A binder for this site on the Heme NO binding protein from Bacillota has a mixed chemical problem to solve. The surface is largely helical, with aromatic and aliphatic side chains set among charged ones, so covering the nonpolar parts also means accommodating tyrosine hydroxyls, carboxylates and arginines. The structures here are all predictions, and every statement about binding is deduced from them, with nothing measured.

The target sequence is: MGDNTYLHKDFHVSMDIALAYIDRRYKKEGVTEYLNRFADSYHKDLINKISQEGLSPFKAYLENIFKAEECSDALSIIESKDTLHVKISKGFYVYTIIGYSQLVLEKVYGTIIQKAGYRFELLNFDNQTGAAEFKVYR

The starting minibinder, of 68 residues, is: DEKEDIEILIEIVIKVVEKVAEKDRGFSSDKKVTSLRNFLVSSLKSDDYDERMLAIDIIIILMDEAEQ

Here is the predicted structure of the unmutated complex.
Amino acid sequence: MGDNTYLHKDFHVSMDIALAYIDRRYKKEGVTEYLNRFADSYHKDLINKISQEGLSPFKAYLENIFKAEECSDALSIIESKDTLHVKISKGFYVYTIIGYSQLVLEKVYGTIIQKAGYRFELLNFDNQTGAAEFKVYR
Amino acid sequence: DEKEDIEILIEIVIKVVEKVAEKDRGFSSDKKVTSLRNFLVSSLKSDDYDERMLAIDIIIILMDEAEQ
């Protein structure tokens, strides 16, 4: 991995705070724009690695993020050739900005995956808990 | 001079985050203040231009909030 800013221990607390202030000033459109730019800027090496090696680097990316947030038990991944099926039993953003948890899945993870040459499909999202289910495939 | 410029930006981050924390009770916890400061400082030190600019965008938003 190149720059590991997204594995910084303070990342998700900081993002929740930043998104709240962006939303106050620029609403959900501003939040969406920021998340798209964040996906591109902080994940260039990851996107290239997925393109070259397949989905194992993305699986590791998710595992490392949930480990950094001490939420590994919330993450379940079933991997097969060119497919990941991901279940998240609760979101780590749910206590601050629940609607932004869905945007992070779609605008950050979805952008990473789509730029790496795969499809991202959100299957379920629970607005009360941040629990989610999505698939990555080719 | 590049190191001096980074130190100036870090000083701005410290002042802005502390001022917002004084005004916003939802942000006032020491953990949240420390977390945001550390994240912005780390992003400003990135060798990637886009990461630095995104950090600057957040700093500008916080400066505007601090001025209210």

The binder engages mainly through its second and third helices. On helix 2, Leu36 and Phe39 lie around target Ser14. On helix 3, Leu54, Ile58 and Ile61 meet a tyrosine-rich stretch of the target, and Glu65 pairs with target Arg24 and Arg25. Each round mutates the parent, meaning the best design so far, and is judged against it.

## Round 1: Ala21His

Ala21His, in helix 1, ranks lower than the starting design and is dropped. Neither side chain has a persistent contact with the target. Binder Phe39 nevertheless loses target Thr5, and Glu65 loses its salt bridge to target Arg25. Any effect is presumably indirect, and the contacts do not show how it arises.

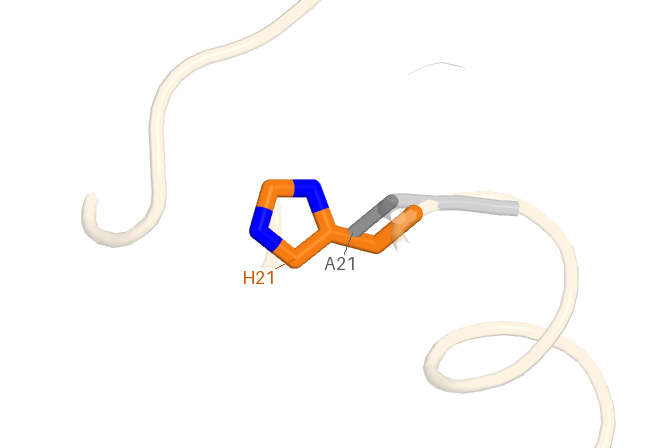
Ala21His, with the old side chain gray and the new one orange; target residues, blue in other close-ups, are too distant to appear. These views use one predicted model apiece and draw its polar contacts as dashes; the description keeps to bonds found in a majority of the models.

## Round 2: Phe27Met/Asp50Tyr

The pair Phe27Met/Asp50Tyr is disfavored by the calculation, so the parent stays. In the parent, loop residue Phe27 rests on target Ile17, while Asp50 of helix 3 touches target Ser41 and forms a salt bridge with Lys44. The variant cannot be placed reliably. Losing either the ring or the charge could matter, but their effects cannot be separated here.

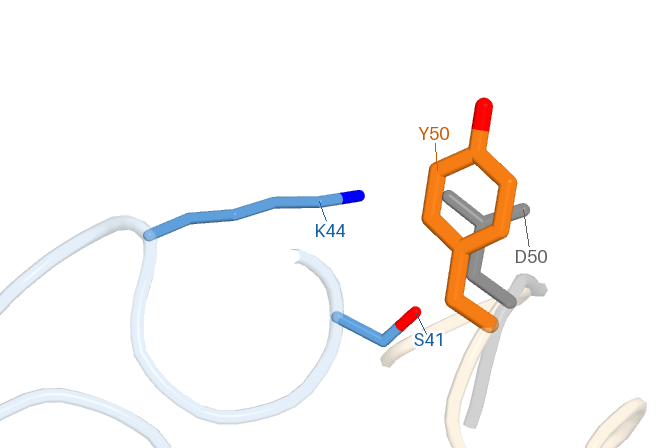
Asp50Tyr, with the variant superposed on the parent's pose, beside target Ser41 and Lys44.

## Round 3: Ser28Val

Ser28Val scores above the parent and is carried forward. The serine, in the loop before helix 2, has no lasting target contact, whereas valine reaches target Tyr21. A small nonpolar branch against an aromatic ring is a plausible source of the gain. Binder Phe39 also picks up target His8 and Asp10, although Glu65 gives up its salt bridge to target Arg25.

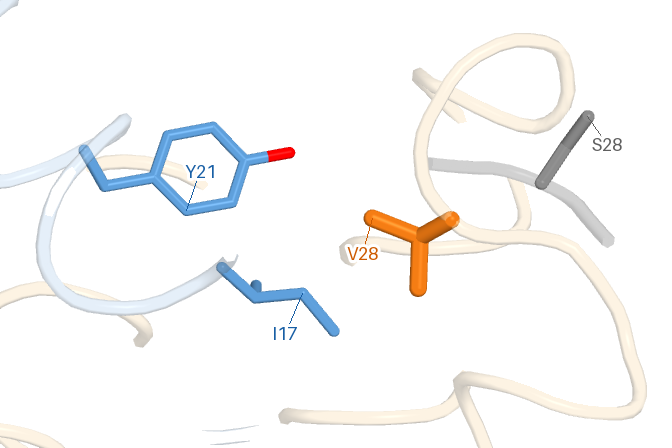
Ser28Val with target Ile17 and Tyr21.

## Round 4: Leu62Ile

With Leu62Ile the modelled interface improves, and this variant becomes the parent. Both isomers lie against target Tyr21, and the differences appear elsewhere on helix 3. Binder Ile61 exchanges target Tyr21 for Ala18 and Tyr34, Asp57 trades a salt bridge with target Arg37 for a hydrogen bond to Tyr42, and Asp64 leaves target Arg25. Moving the branch nearer the backbone may let the helix seat differently.

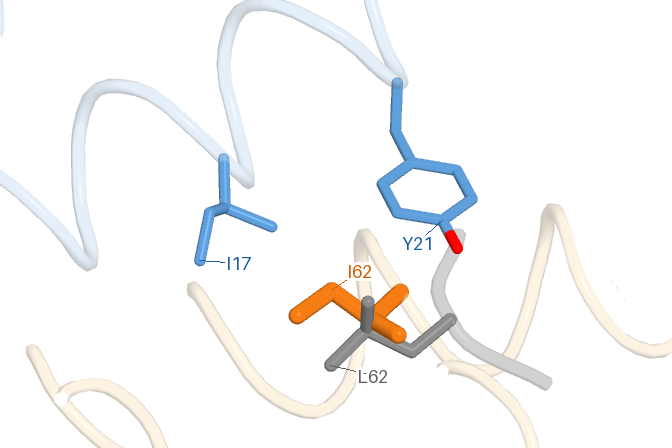
Leu62Ile beside target Ile17 and Tyr21.

## Round 5: Glu51Lys

Glu51Lys ranks about level with the parent and is not kept. By now this helix 3 glutamate lies against target Asn4 and Thr5. Lysine retains the Thr5 contact, and binder Leu54 adds one with target Tyr6. Tolerance of a charge reversal suggests that the acid itself contributes little.

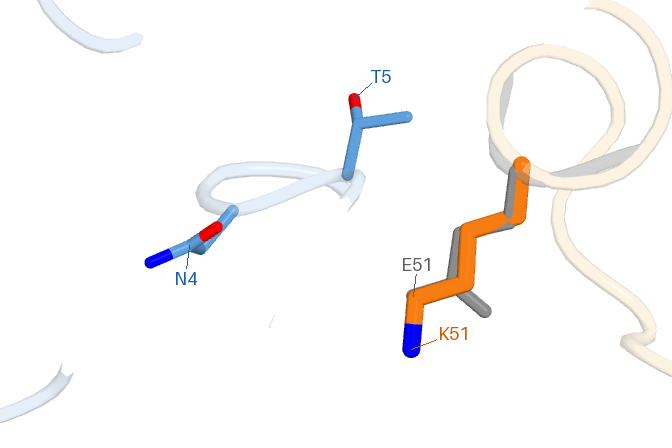
Glu51Lys near target Asn4 and Thr5.

## Round 6: Leu54Glu

Leu54Glu comes out far behind in the prediction and is discarded. The leucine projects from helix 3 into a cluster of target Thr5, Phe11, Phe38 and Tyr42, with a backbone hydrogen bond to Tyr42 as well. Glutamate keeps only the packing against Tyr42. The likely cost is twofold: nonpolar contact is lost, and a carboxylate that prefers water is placed among aromatic rings.

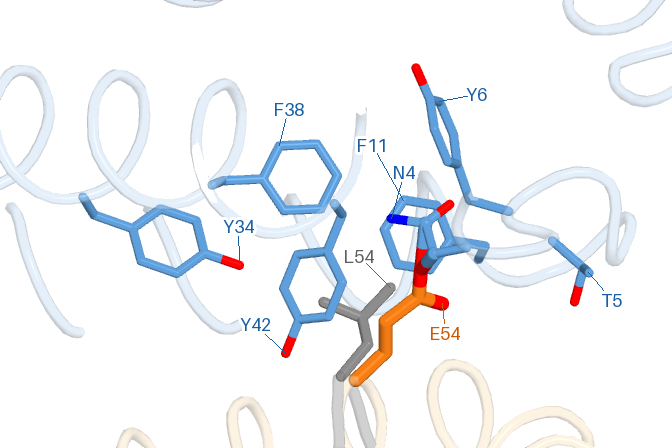
Leu54Glu among target residues including Thr5, Phe11, Phe38 and Tyr42.

## Round 7: Leu36Phe

Leu36Phe scores far below the parent, which keeps its leucine. Either side chain on helix 2 meets target Ser14 and Ile17, so the ring finds no new partner. Meanwhile binder Asp24 loses its packing against target Tyr21, and Ile61 loses target Ala18. I suspect that the larger, more rigid side chain keeps neighboring parts of the binder from settling.

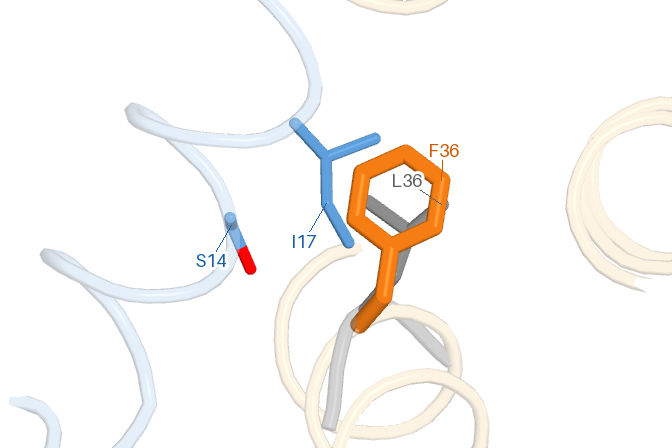
Leu36Phe against target Ser14 and Ile17.

## Round 8: Ile6Thr/Met53Glu

Ile6Thr/Met53Glu leaves the ranking essentially unchanged, and neither mutation is retained. Position 6, in helix 1, has no stable target contact in either form, and position 53, in helix 3, only grazes target Tyr42. Binder Glu51 gains a hydrogen bond to the backbone of target Asn4, without evident benefit. Both mutated positions seem peripheral enough to accept polar residues.

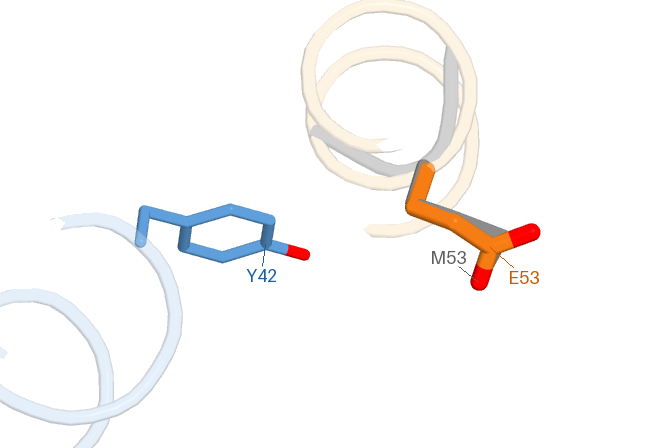
Met53Glu next to target Tyr42.

## Round 9: Asp50Glu

Asp50Glu scores about the same as the parent and is set aside. Both acids lean on target Tyr42. The extra methylene preserves the charge and brings no new interaction, which fits the neutral result.

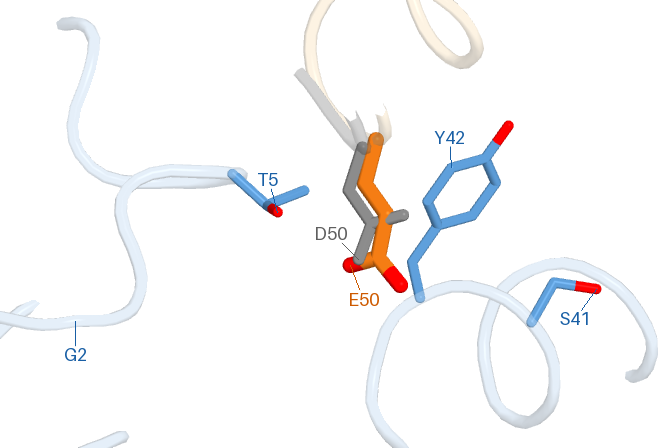
Asp50Glu with target Gly2, Thr5, Ser41 and Tyr42.

## Round 10: Leu36Tyr

Leu36Tyr is strongly disfavored by the calculation and is dropped. Tyrosine still contacts target Ser14 and Ile17, but the binder shifts. Its Leu54 loses target Phe11, Asp50 leaves target Tyr42, and Asp24 no longer packs against target Tyr21. New contacts, including a salt bridge from binder Asp48 to target Lys44, do not compensate. Taken with round 7, this suggests that position 36 has too little room for a ring.

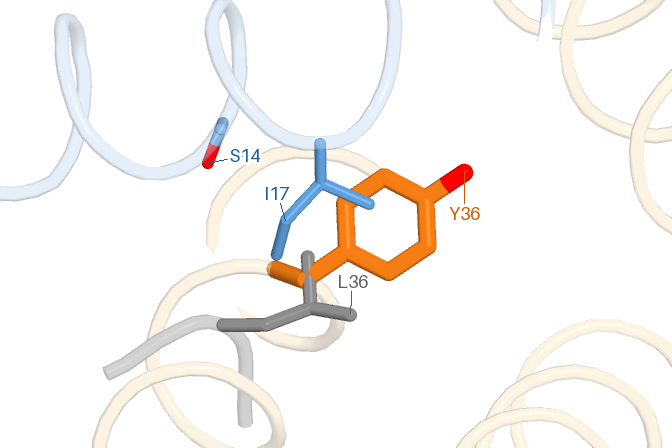
Leu36Tyr beside target Ser14 and Ile17.

## Round 11: Asn38Tyr

The prediction hardly distinguishes Asn38Tyr from the parent, which stays in place. Asparagine and tyrosine alike only brush target His8 and Asp10. This helix 2 position probably sits at the rim, where added bulk can spill into solvent.

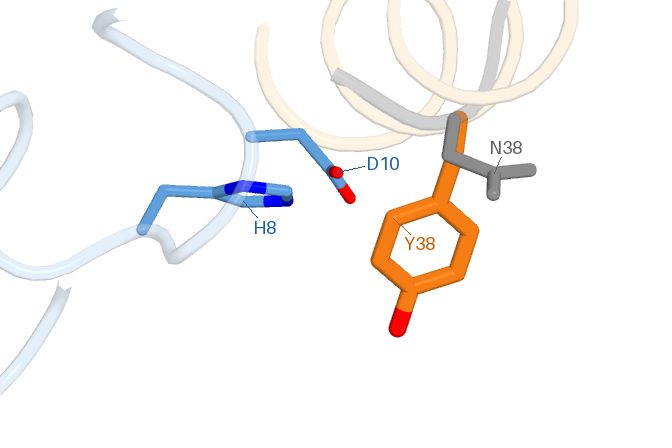
Asn38Tyr near target His8 and Asp10.

## Round 12: Phe39Ile

With Phe39Ile the modelled interface deteriorates sharply, so phenylalanine stays. The ring spans target His8, Asp10, Phe11 and Ser14. Isoleucine touches all of these and Thr5 too, but the pose moves, separating binder Leu54 from target Phe11 and binder Glu51 from target Thr5. Binder Asp50 slides from target Tyr42 to Ser41 and Lys44. The broad, flat ring may set an alignment of the helices that a compact branched residue cannot hold.

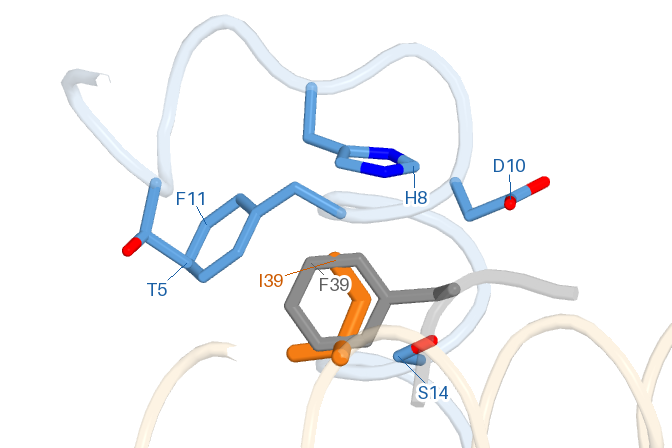
Phe39Ile with target Thr5, His8, Asp10, Phe11 and Ser14.

## Round 13: Ile61Phe/Gln68Tyr

Ile61Phe/Gln68Tyr ranks much lower and is not carried forward. Binder Ile61 fits against target Ala18, Ile22 and Tyr34; phenylalanine loses Ala18 and reaches Tyr26 instead. The binder's terminal residue 68 contacts target Arg25 in either form. Binder Phe27 gains target Arg24, and Asp57 regains its salt bridge to target Arg37. A poor fit at position 61 is the more obvious suspect, but neither mutation is tested alone.

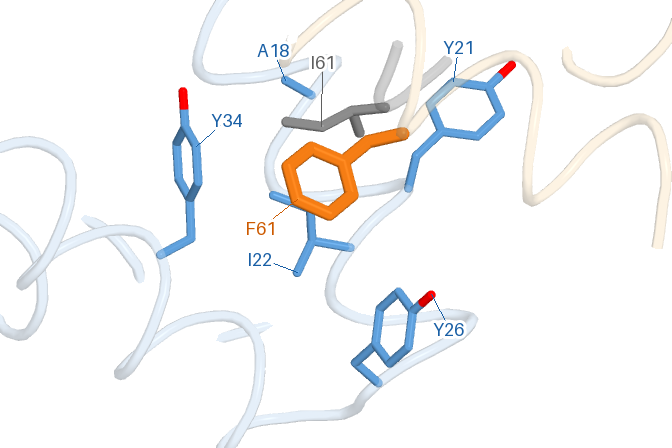
Ile61Phe among target Ala18, Tyr21, Ile22, Tyr26 and Tyr34.

## Round 14: Leu36Glu/Leu54Lys

Leu36Glu/Leu54Lys falls far behind in the prediction and is discarded. In the parent, Leu36 covers target Ser14 and Ile17, and Leu54 occupies the target's aromatic cluster. With both replaced by charged residues, no dependable pose emerges, so there are no new contacts to read. The result is consistent with a need for nonpolar side chains here, without showing each mutation's share.

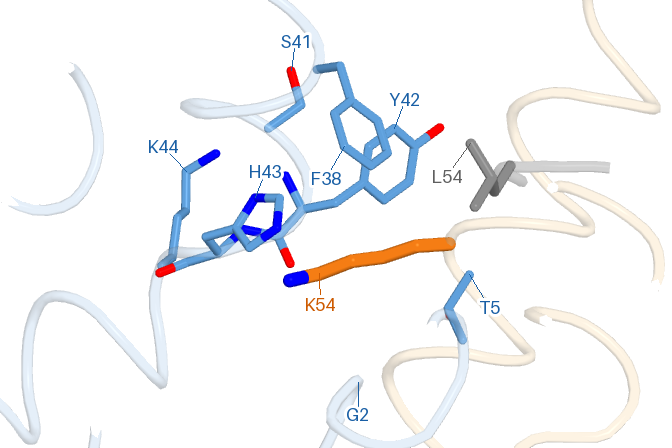
Leu54Lys, with the variant overlaid on the parent's pose, near target residues including Thr5, Phe38, Tyr42 and Lys44.

## Round 15: Asp57Leu

Asp57Leu scores far below the parent and is rejected. Aspartate hydrogen-bonds to target Tyr42, which a leucine side chain cannot do, and leucine finds no steady partner in exchange. As in round 12, binder Leu54 loses target Phe11, Glu51 loses target Thr5, and Asp50 moves to target Ser41 and Lys44. The hydrogen bond may therefore help keep helix 3 in register.

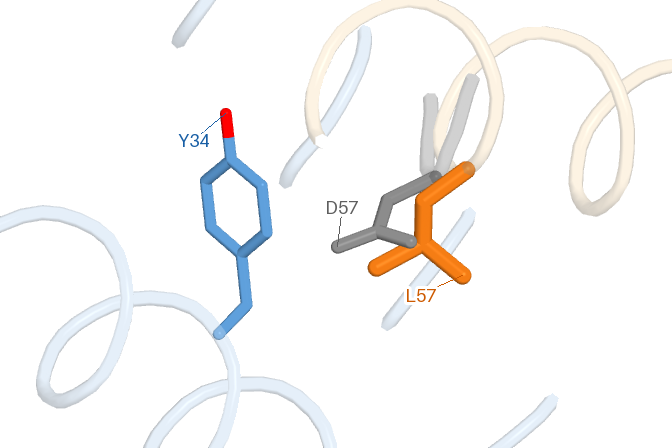
Asp57Leu, with the parent binder superposed on the new pose, beside target Tyr34.

## Round 16: Leu54Trp

Leu54Trp ranks lower, and the leucine is retained. Tryptophan contacts target Phe38 and Tyr42 but misses Thr5 and Phe11, while binder Ile61 loses target Ala18. The penalty is smaller than with glutamate, which suggests that nonpolar character meets part of this pocket's requirement and that shape matters too.

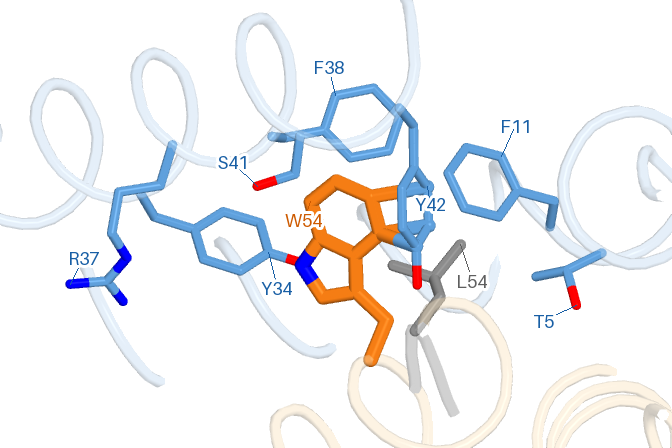
Leu54Trp among target residues including Thr5, Phe11, Phe38 and Tyr42.

## Round 17: Ser42Glu/Asp57Glu

Ser42Glu/Asp57Glu is favored by the calculation and becomes the parent. On helix 2, binder Ser42 scarcely reaches target His8, whereas glutamate lies against it and forms a hydrogen bond. On helix 3, Glu57 keeps the hydrogen bond to target Tyr42, packs against that residue, and adds a hydrogen bond to target Tyr34. Binder Phe27 also gains target Ile97. Longer reach plausibly helps at both sites, though the credit cannot be divided.

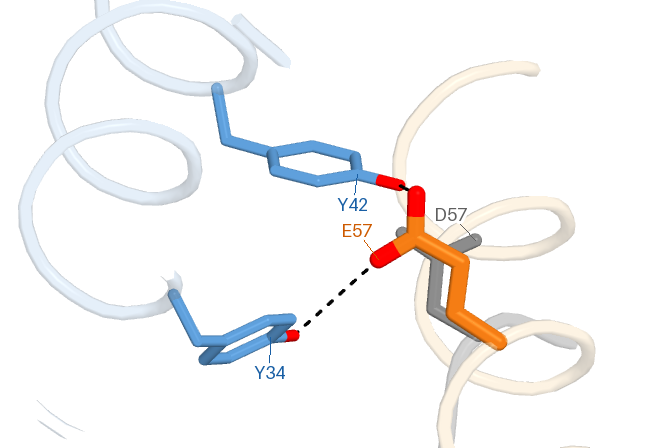
Asp57Glu with target Tyr34 and Tyr42.

## Round 18: Phe27Leu

Phe27Leu comes out behind in the prediction and is dropped. In this parent the loop phenylalanine touches target Tyr21, Arg24 and Ile97. Leucine holds only Ile97, and binder Glu65 loses its packing against target Arg25. The ring's breadth appears necessary to bridge these residues.

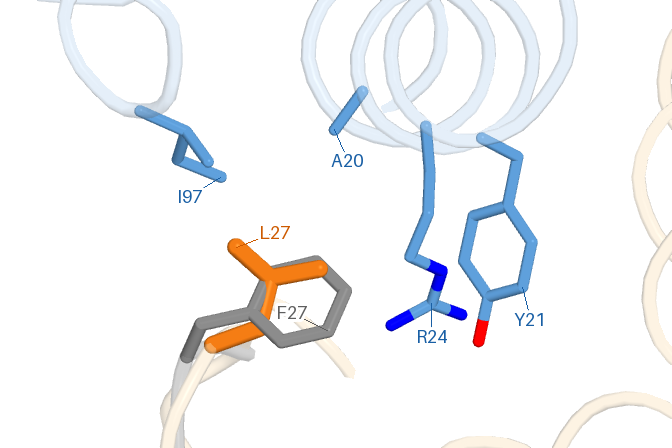
Phe27Leu near target Ala20, Tyr21, Arg24 and Ile97.

## The resulting design

The best design overall is the one from round 17, carrying Ser28Val/Ser42Glu/Asp57Glu/Leu62Ile. It ranks far higher than the start, and its interface is predicted with confidence.

Its sequence is: DEKEDIEILIEIVIKVVEKVAEKDRGFVSDKKVTSLRNFLVESLKSDDYDERMLAIEIIIIIMDEAEQ

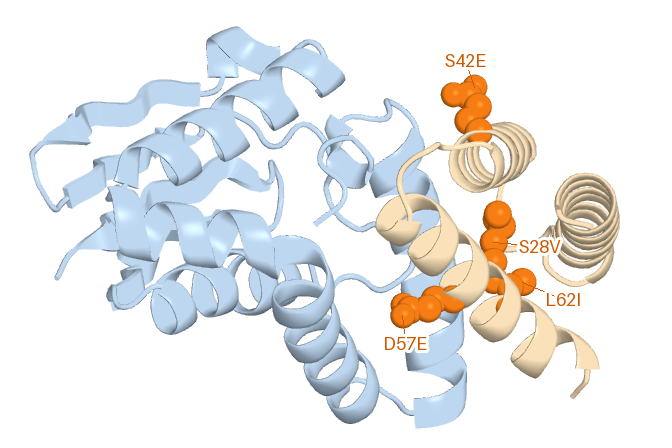
The whole final complex, with the target pale blue, the binder pale orange, and side chains that differ from the start as orange spheres.

## What this target wants

The predictions favor a closely fitted nonpolar core: binder Leu36 against target Ser14 and Ile17, binder Phe39 across target His8, Asp10, Phe11 and Ser14, and binder Leu54 among target Thr5, Phe11, Phe38 and Tyr42. Around target Ile17 and Tyr21, they favor an aromatic ring at binder position 27, valine at 28 and isoleucine at 62. Binder Ile61 is worth keeping, although that evidence comes from a double mutation.

Beside this core, they favor acids that can reach hydrogen-bond donors. Binder Glu57 serves target Tyr34 and Tyr42, and binder Glu42 serves target His8, a benefit seen only for the pair. Binder positions 6, 38, 51 and 53 tolerate the changes tried, and position 50 accepts either acid.

On the computed evidence, the things to avoid are aromatic rings at binder position 36, charge or tryptophan at 54, smaller aliphatic replacements for the rings at 27 and 39, and a nonpolar residue at 57.